# Reshaping a minibinder against a HicB family antitoxin

Our target was a type II toxin-antitoxin system HicB family antitoxin from Gammaproteobacteria: MFDPTEYNITIRKVIIDGESVFEATIKELPDVAEYADSYSEAYELAIDTIETAAAMFAQAGKPFPSPYKQEQDYCATPILGYT

We started from this 69-residue minibinder: EVEIVFPRAAVKHLSIWFLLGIVRIRVLLRDPDDPGKVKETRVYFYEAGPEDVEVFEDPNGQLVIRVRQ

The two are predicted to dock like this:
Amino acid sequence: MFDPTEYNITIRKVIIDGESVFEATIKELPDVAEYADSYSEAYELAIDTIETAAAMFAQAGKPFPSPYKQEQDYCATPILGYT
Amino acid sequence: EVEIVFPRAAVKHLSIWFLLGIVRIRVLLRDPDDPGKVKETRVYFYEAGPEDVEVFEDPNGQLVIRVRQ
């Protein structure tokens, strides 16, 4: 089940040409950047872009990147720095 | 070759991304007839990449986006 909200979206306020703008970037799609007037608009634009990109990959017959995440058991990597 | 032209002063945001040989150009324009309102335009070019796109401001104050097809 495809869910765009599972992707790693970073939104930062930046100053461009003396104006505040919100930049949205997507970790799984590093070649994408979106710009909007507010945090919520930047987020919505990033979601729209993820949906559009997934459709483009499907039409091209290419696998779309999965959301990065930590499915692994955290305890499977013991703290070895005490050795 | 295709040119898309906007008055530079009307452009609030321009964002361009490239995926799978497709260029998406998004322009957010100020609406002079309704202060505080913006208009979004999205244009897609197929079989184009970063080397096919130029963005510049001409001497007349126009923002020009040129896409080689």

Let's begin with the site. The target offered a strand surface around Val21, Tyr35 and Ala36, beside a largely nonpolar helical stretch running from Leu45 through Thr49 and Thr52 to Met56 and Phe57. Acidic residues, including Glu19, Glu34, Asp37 and Asp48, dotted the area. The binder met it mainly with its second and third strands.

All the structures and outcomes here were computed, with binding judged from modelled complexes and never measured. A script chose the changes, applying each set to the best design so far, the current lead.

## p.Lys12Arg/p.Ile22Thr/p.Leu28Arg

These changes made a far better predicted binder than the starting design. The binder's Lys12 had paired with the target's Asp37, and arginine reached Glu19 as well. Leu28 had only grazed the target, whereas Arg28 formed a salt bridge with target Glu41 and lay against Leu45. Thr22 kept isoleucine's contact with target Met56. Elsewhere, the binder's Arg30 and Arg42 lost their salt bridges, while its Arg26 found Asp48 and its Phe45 met Thr52.

Arginine's long, positively charged side chain plausibly suited this acidic surface, though this design alone could not apportion the credit. It became the current lead.

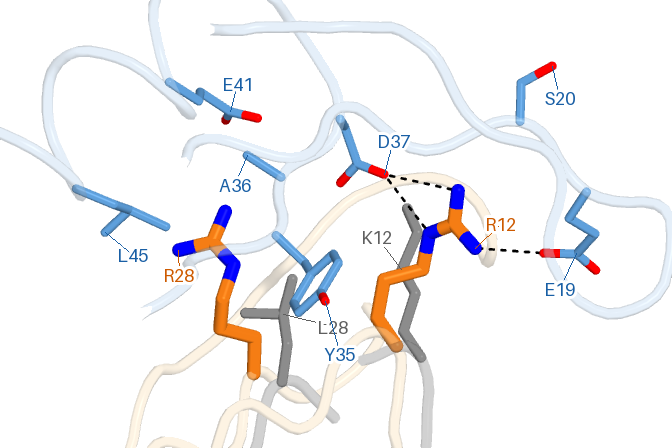
The p.Lys12Arg and p.Leu28Arg changes near target Glu19, Asp37, Glu41 and Leu45, with old side chains gray, new ones orange and target residues blue. These views use one predicted model apiece and draw its polar contacts as dashes; the text follows the consensus of the predictions, so the two can differ.

## p.Trp17Gln

With glutamine here, the design was far less likely to bind, by the model. In the binder's second strand, Trp17 had spread across target Val32, Thr49, Thr52 and Met56. Glutamine kept Val32 and a hydrogen bond to Glu34, and added one to the backbone of Ala33, but left the helix. Polar bonds apparently could not replace the broad ring, so tryptophan stayed.

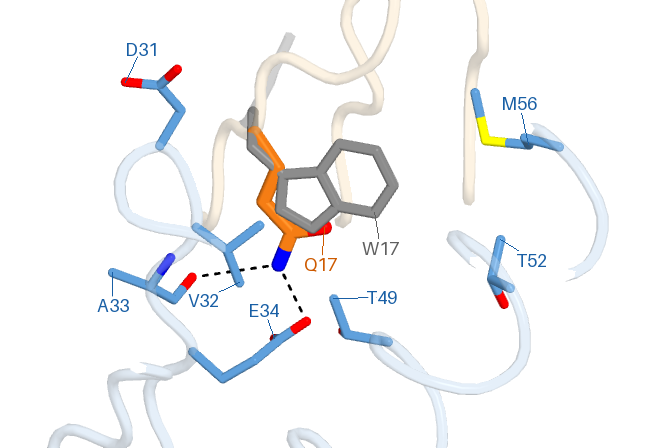
The p.Trp17Gln change beside target Val32, Ala33, Glu34, Thr49, Thr52 and Met56.

## p.His13Arg

This gave a much poorer predicted binder. The binder's His13 had rested on target Val21, Tyr35, Ala36 and Asp37, hydrogen bonding to the last. Arginine formed salt bridges with Glu19 and Asp37 but lost Ala36. Notice that the charges matched and the design still suffered, perhaps because a compact ring fitted this spot better.

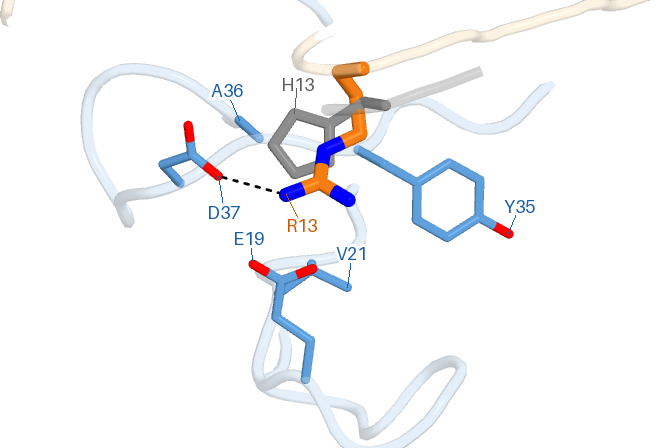
The p.His13Arg change among target Glu19, Val21, Tyr35, Ala36 and Asp37.

## p.Leu14Gln

By the model, glutamine at position 14 made binding far less likely. The binder's Leu14 had only brushed target Tyr35, yet the variant could not be placed reliably on the target. Since neighboring side chains in a strand point opposite ways, leucine may have been supporting the binder's own fold.

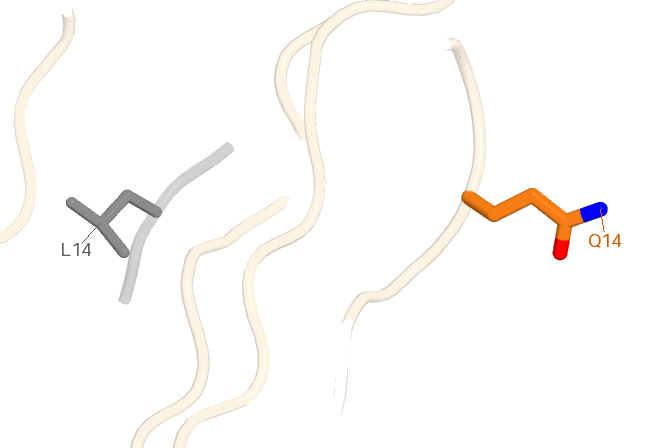
The p.Leu14Gln variant laid onto the earlier pose, with no target residue near enough to draw.

## p.Val38Leu

This modest enlargement produced a far poorer predicted binder. From a binder loop, valine and leucine alike made only glancing contact with target Asp37. Farther off, the binder's Phe45 left Thr52 and its Arg42 regained Asp48. The local contacts did not explain the loss.

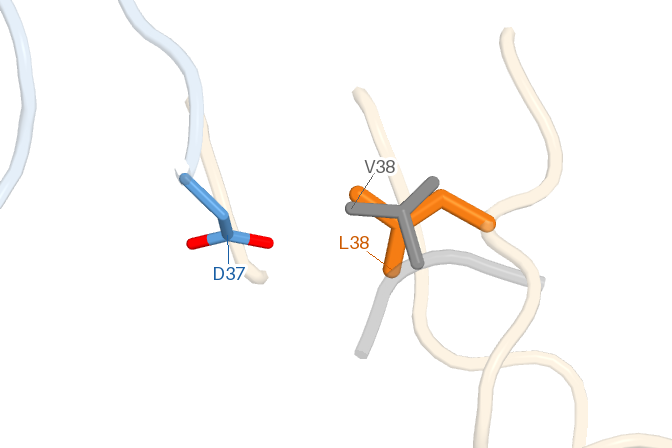
The p.Val38Leu change near target Asp37.

## p.Leu14Val/p.Leu19Ile/p.Arg26Ser

Together, these left the design much less likely to bind, by the model. The binder's Val14 stayed marginal, and Ile19 covered target Ala53, Met56 and Phe57 just as leucine had. In the third strand, however, serine gave up Arg26's salt bridges with target Glu34 and Asp48 and its contact with Leu45. That was the most visible loss, though the other changes could have contributed.

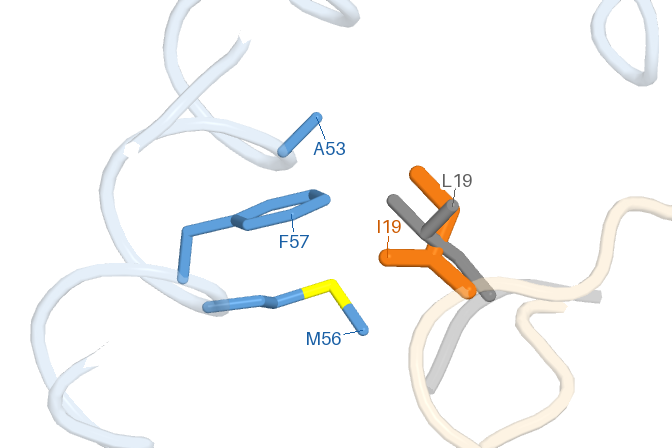
The p.Leu19Ile change against target Ala53, Met56 and Phe57.

## p.His13Tyr/p.Leu20Gly/p.Ile25Val

This combination was a far poorer predicted binder, and no dependable pose emerged. Glycine removed the loop side chain that had covered target Met56 and Phe57, tyrosine enlarged the ring facing Val21, and valine trimmed a binder residue with no lasting target contact. Any of them might have been responsible.

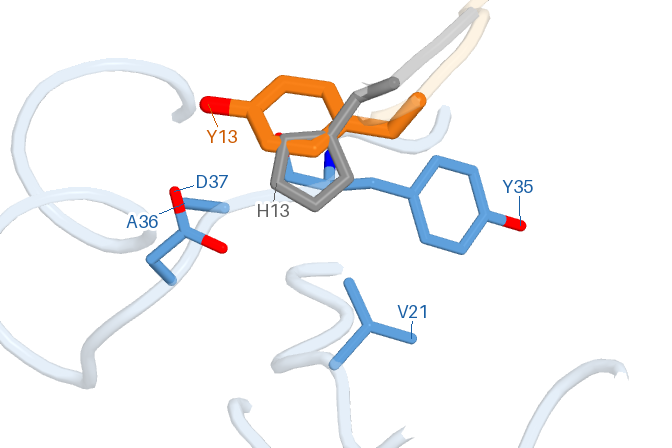
The p.His13Tyr change laid onto the earlier pose, near target Val21, Tyr35, Ala36 and Asp37.

## p.His13Phe

Phenylalanine at position 13 made a better predicted binder. It covered the same target residues as histidine, Val21, Tyr35, Ala36 and Asp37, without the hydrogen bond. The binder's Trp17 also reached Ala53 and its Arg24 bonded to Thr49, while Ser15 and Trp17 lost their hydrogen bonds to target Glu34.

Set beside the arginine result, this suggested that a flat, nonpolar ring mattered more here than a polar link to Asp37. This design became the current lead.

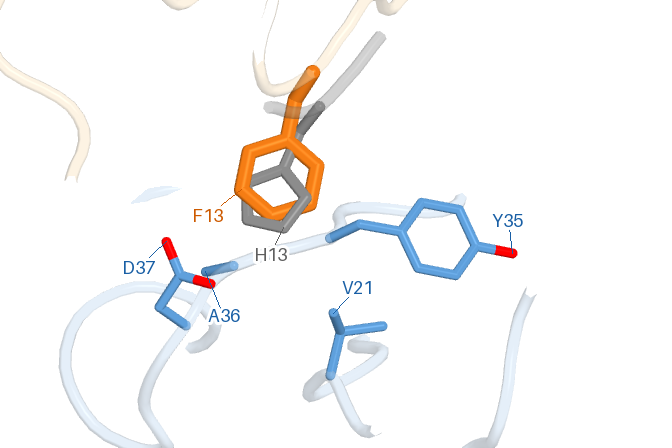
The p.His13Phe change against target Val21, Tyr35, Ala36 and Asp37.

## p.Arg26Gln

The model made this design far less likely to bind. In the current lead, Arg26 paired with target Glu34 and lay along Leu45. Shorter, uncharged glutamine hardly reached either, and the binder's Phe13 and Trp17 lost some packing too. As the earlier serine had hinted, this position seemed to need arginine's reach and charge.

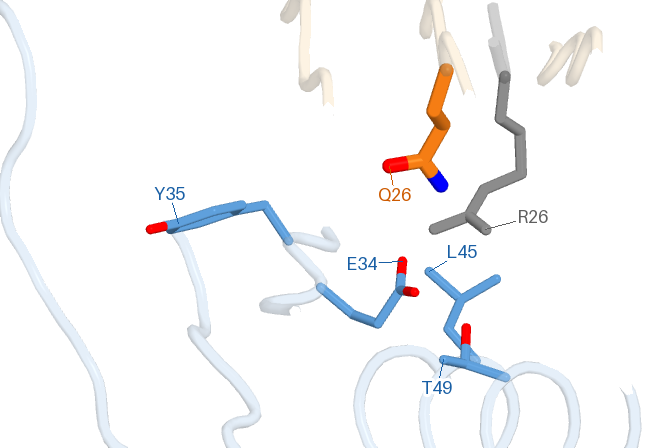
The p.Arg26Gln change near target Glu34, Tyr35, Leu45 and Thr49.

## p.Trp17Thr

Here we got a much poorer predicted binder. Tryptophan had covered target Val32, Thr49, Thr52 and Ala53, while threonine only skimmed Val32 and Glu34. The binder's Leu19 also slipped off Phe57, and Leu20 off Met56. Like glutamine, threonine was probably too small and polar to fill the space between strand and helix.

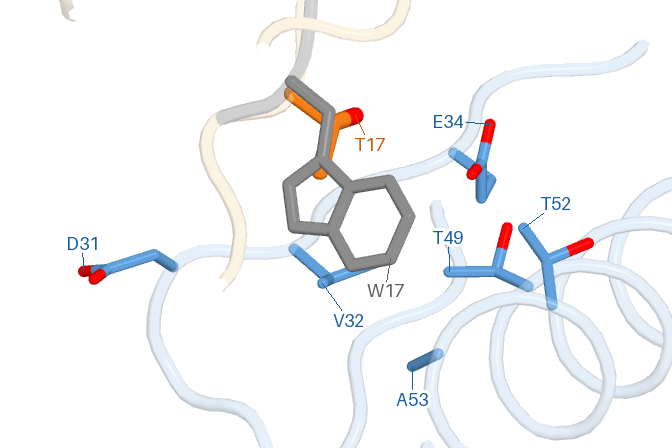
The p.Trp17Thr change near target Val32, Glu34, Thr49, Thr52 and Ala53.

## p.Arg12Lys

Restoring lysine made binding less likely, by the model. It kept the salt bridge to target Asp37 but lost the one to Glu19. The charge was the same, so arginine's broader tip probably helped by spanning these acids. The current lead kept Arg12.

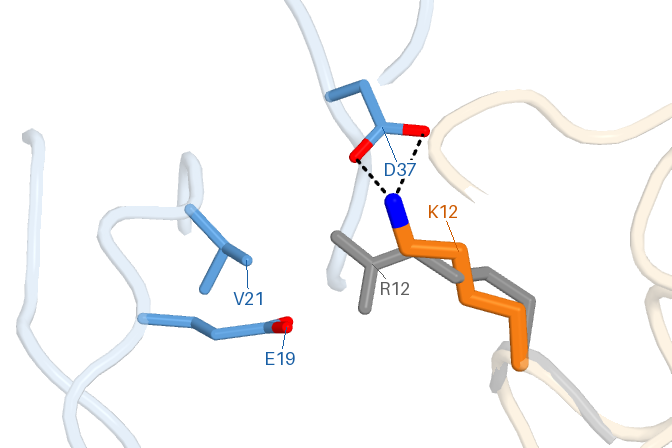
The p.Arg12Lys change near target Glu19, Val21 and Asp37.

## p.Ala10Glu

With glutamate here, the design was about as good a predicted binder as the current lead. Neither side chain made lasting target contact from this binder loop, which presumably let it tolerate a negative charge. The change was not carried forward.

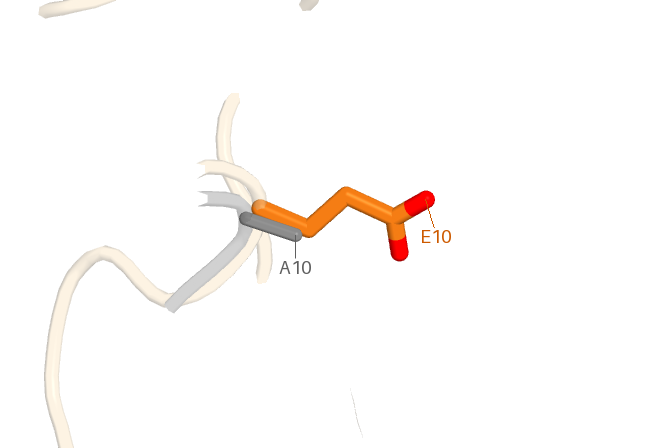
The p.Ala10Glu change, with no target residue close enough to show.

## p.Arg12Tyr/p.Phe13Met/p.Arg24Trp

These changes yielded a far poorer predicted binder, and the pose shifted. The binder's Tyr12 leaned on target Glu41 instead of pairing with Glu19 and Asp37. Met13 left Val21 and Asp37 and picked up Leu45. Trp24 exchanged arginine's bonds to Glu34 and Thr49 for packing on Thr52 and Met56. The new nonpolar contacts apparently did not repay the losses, but we could not single out one change.

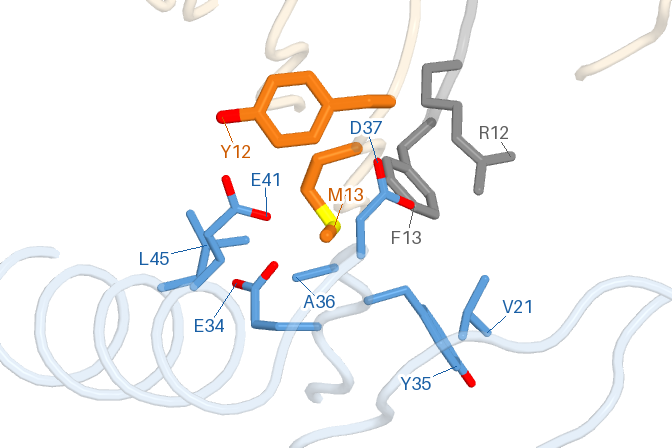
The p.Phe13Met and p.Arg12Tyr changes near target Val21, Tyr35, Ala36, Asp37, Glu41 and Leu45.

## p.Ser15Thr/p.Arg24Asn/p.Arg28Asp

By the model, this design was much less likely to bind. The binder's Thr15 gained contact with target Tyr35, but Asn24 let go of Glu34 and Thr49. Asp28 lost arginine's salt bridge to Glu41, its hydrogen bond to the Tyr35 backbone and its packing on Leu45. Removing positive charge and adding negative charge opposite an acidic surface was a plausible joint cause.

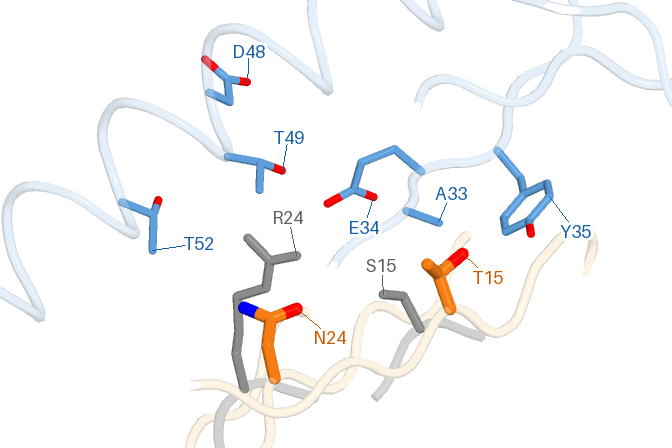
The p.Arg24Asn and p.Ser15Thr changes near target Glu34, Tyr35, Asp48 and Thr49.

## p.Thr22Ile

Returning to isoleucine gave a far poorer predicted binder. Both side chains touched target Met56, but with isoleucine the binder's Leu19 lost Met56 and its Phe45 lost Thr52, despite new salt bridges to Asp48 elsewhere. The larger residue may have crowded its neighbors. Threonine therefore stayed, even beside a nonpolar partner.

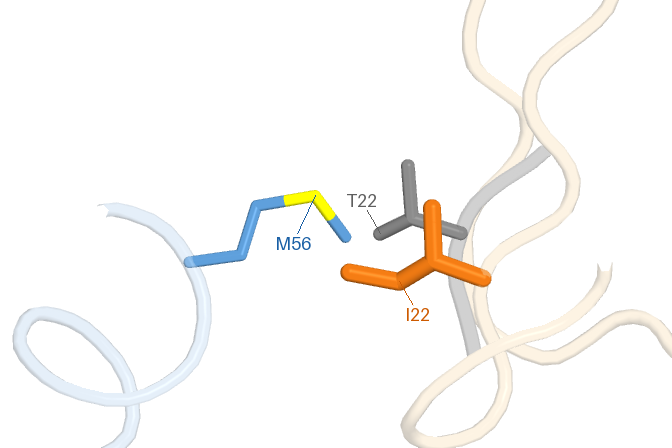
The p.Thr22Ile change beside target Met56.

## p.Glu47Asn

Asparagine in the binder's fourth strand made binding far less likely, by the model. Neither it nor glutamate held any target contact, yet the binder's Leu19 came off Met56 and its Phe45 off Thr52. The effect was presumably indirect, and the contacts did not reveal how it arose.

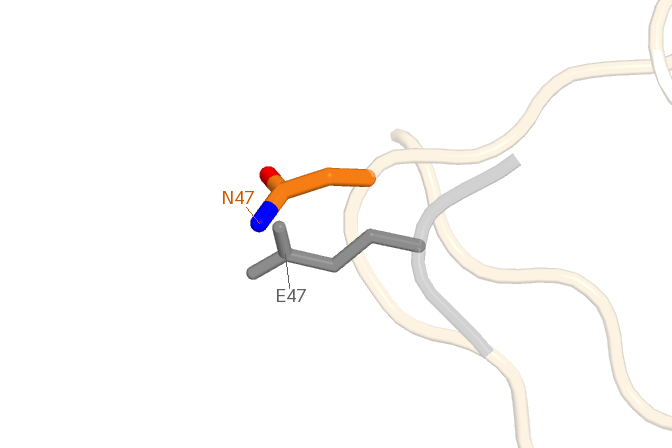
The p.Glu47Asn change, with the old binder laid onto the new pose and no target residue near enough to draw.

## p.Leu20Arg/p.Arg26Trp/p.Phe45Arg

This set made a much poorer predicted binder, with no trustworthy placement on the target. It put charges where the binder's Leu20 had covered Met56 and Phe57 and its Phe45 had met Thr52, and removed the charge facing target Glu34. Each looked like a chemical mismatch, though their effects could not be separated.

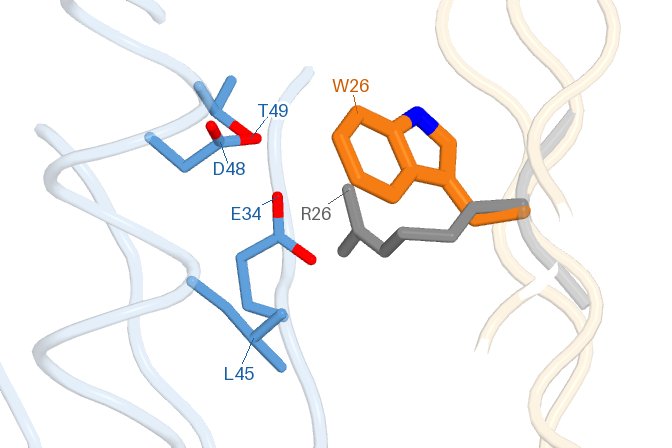
The p.Arg26Trp change laid onto the earlier pose, near target Glu34, Leu45, Asp48 and Thr49.

## p.Phe13Leu

Leucine left the design far less likely to bind, by the model. Of phenylalanine's target partners it kept only Tyr35, losing Val21, Ala36 and Asp37. The binder's Arg24 also left Thr49. Being nonpolar was evidently not enough, and the ring's flat breadth probably mattered. Phe13 stayed.

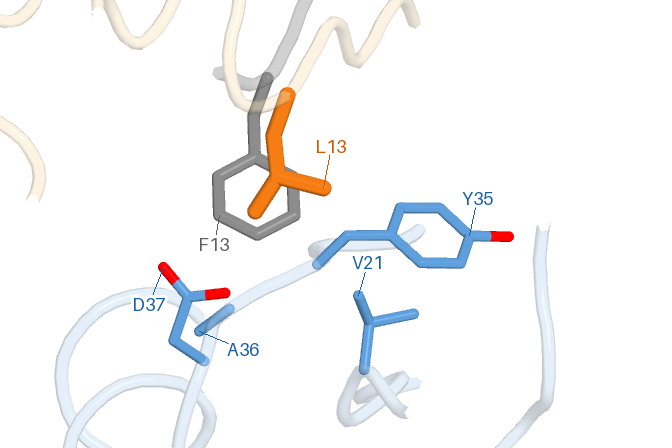
The p.Phe13Leu change near target Val21, Tyr35, Ala36 and Asp37.

## What this target wanted

The best design carried p.Lys12Arg/p.His13Phe/p.Ile22Thr/p.Leu28Arg and was a far better predicted binder than the start, with a confidently modelled interface.

Its sequence was: EVEIVFPRAAVRFLSIWFLLGTVRIRVRLRDPDDPGKVKETRVYFYEAGPEDVEVFEDPNGQLVIRVRQ

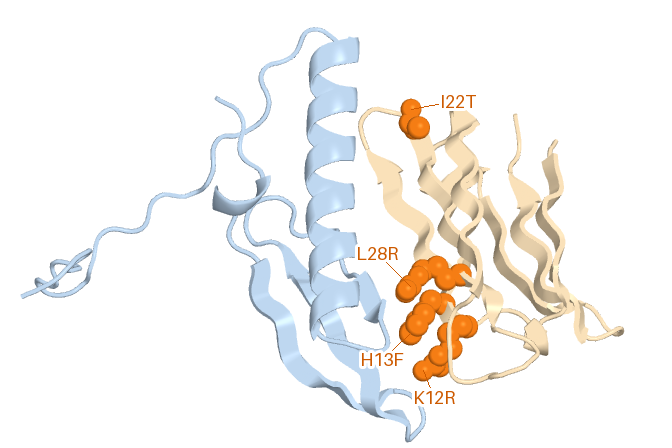
The whole final complex, with the target pale blue, the binder pale orange and side chains that differ from the start as orange spheres.

So what should you take away? The predictions favored aromatic anchors on the binder's second strand: Phe13 over target Val21, Tyr35 and Ala36, and Trp17 between Val32 and the helix. The binder's Leu19, Leu20 and Phe45 extended that nonpolar cover over target Thr52, Ala53, Met56 and Phe57, though none was changed alone. Beside Met56, position 22 did better with small threonine than with isoleucine.

The predictions also favored arginines facing the target's acids: Arg12 at Glu19 and Asp37, Arg24 and Arg26 at Glu34, and Arg28 at Glu41. Single changes supported positions 12 and 26, while the case for 24 and 28 rested on combinations.

They argued against shrinking the aromatic anchors, replacing those arginines, or trading the ring at position 13 for a charge. They also counseled care with the binder's Leu14, Val38 and Glu47, where changes sharply reduced predicted binding despite little or no contact with the target.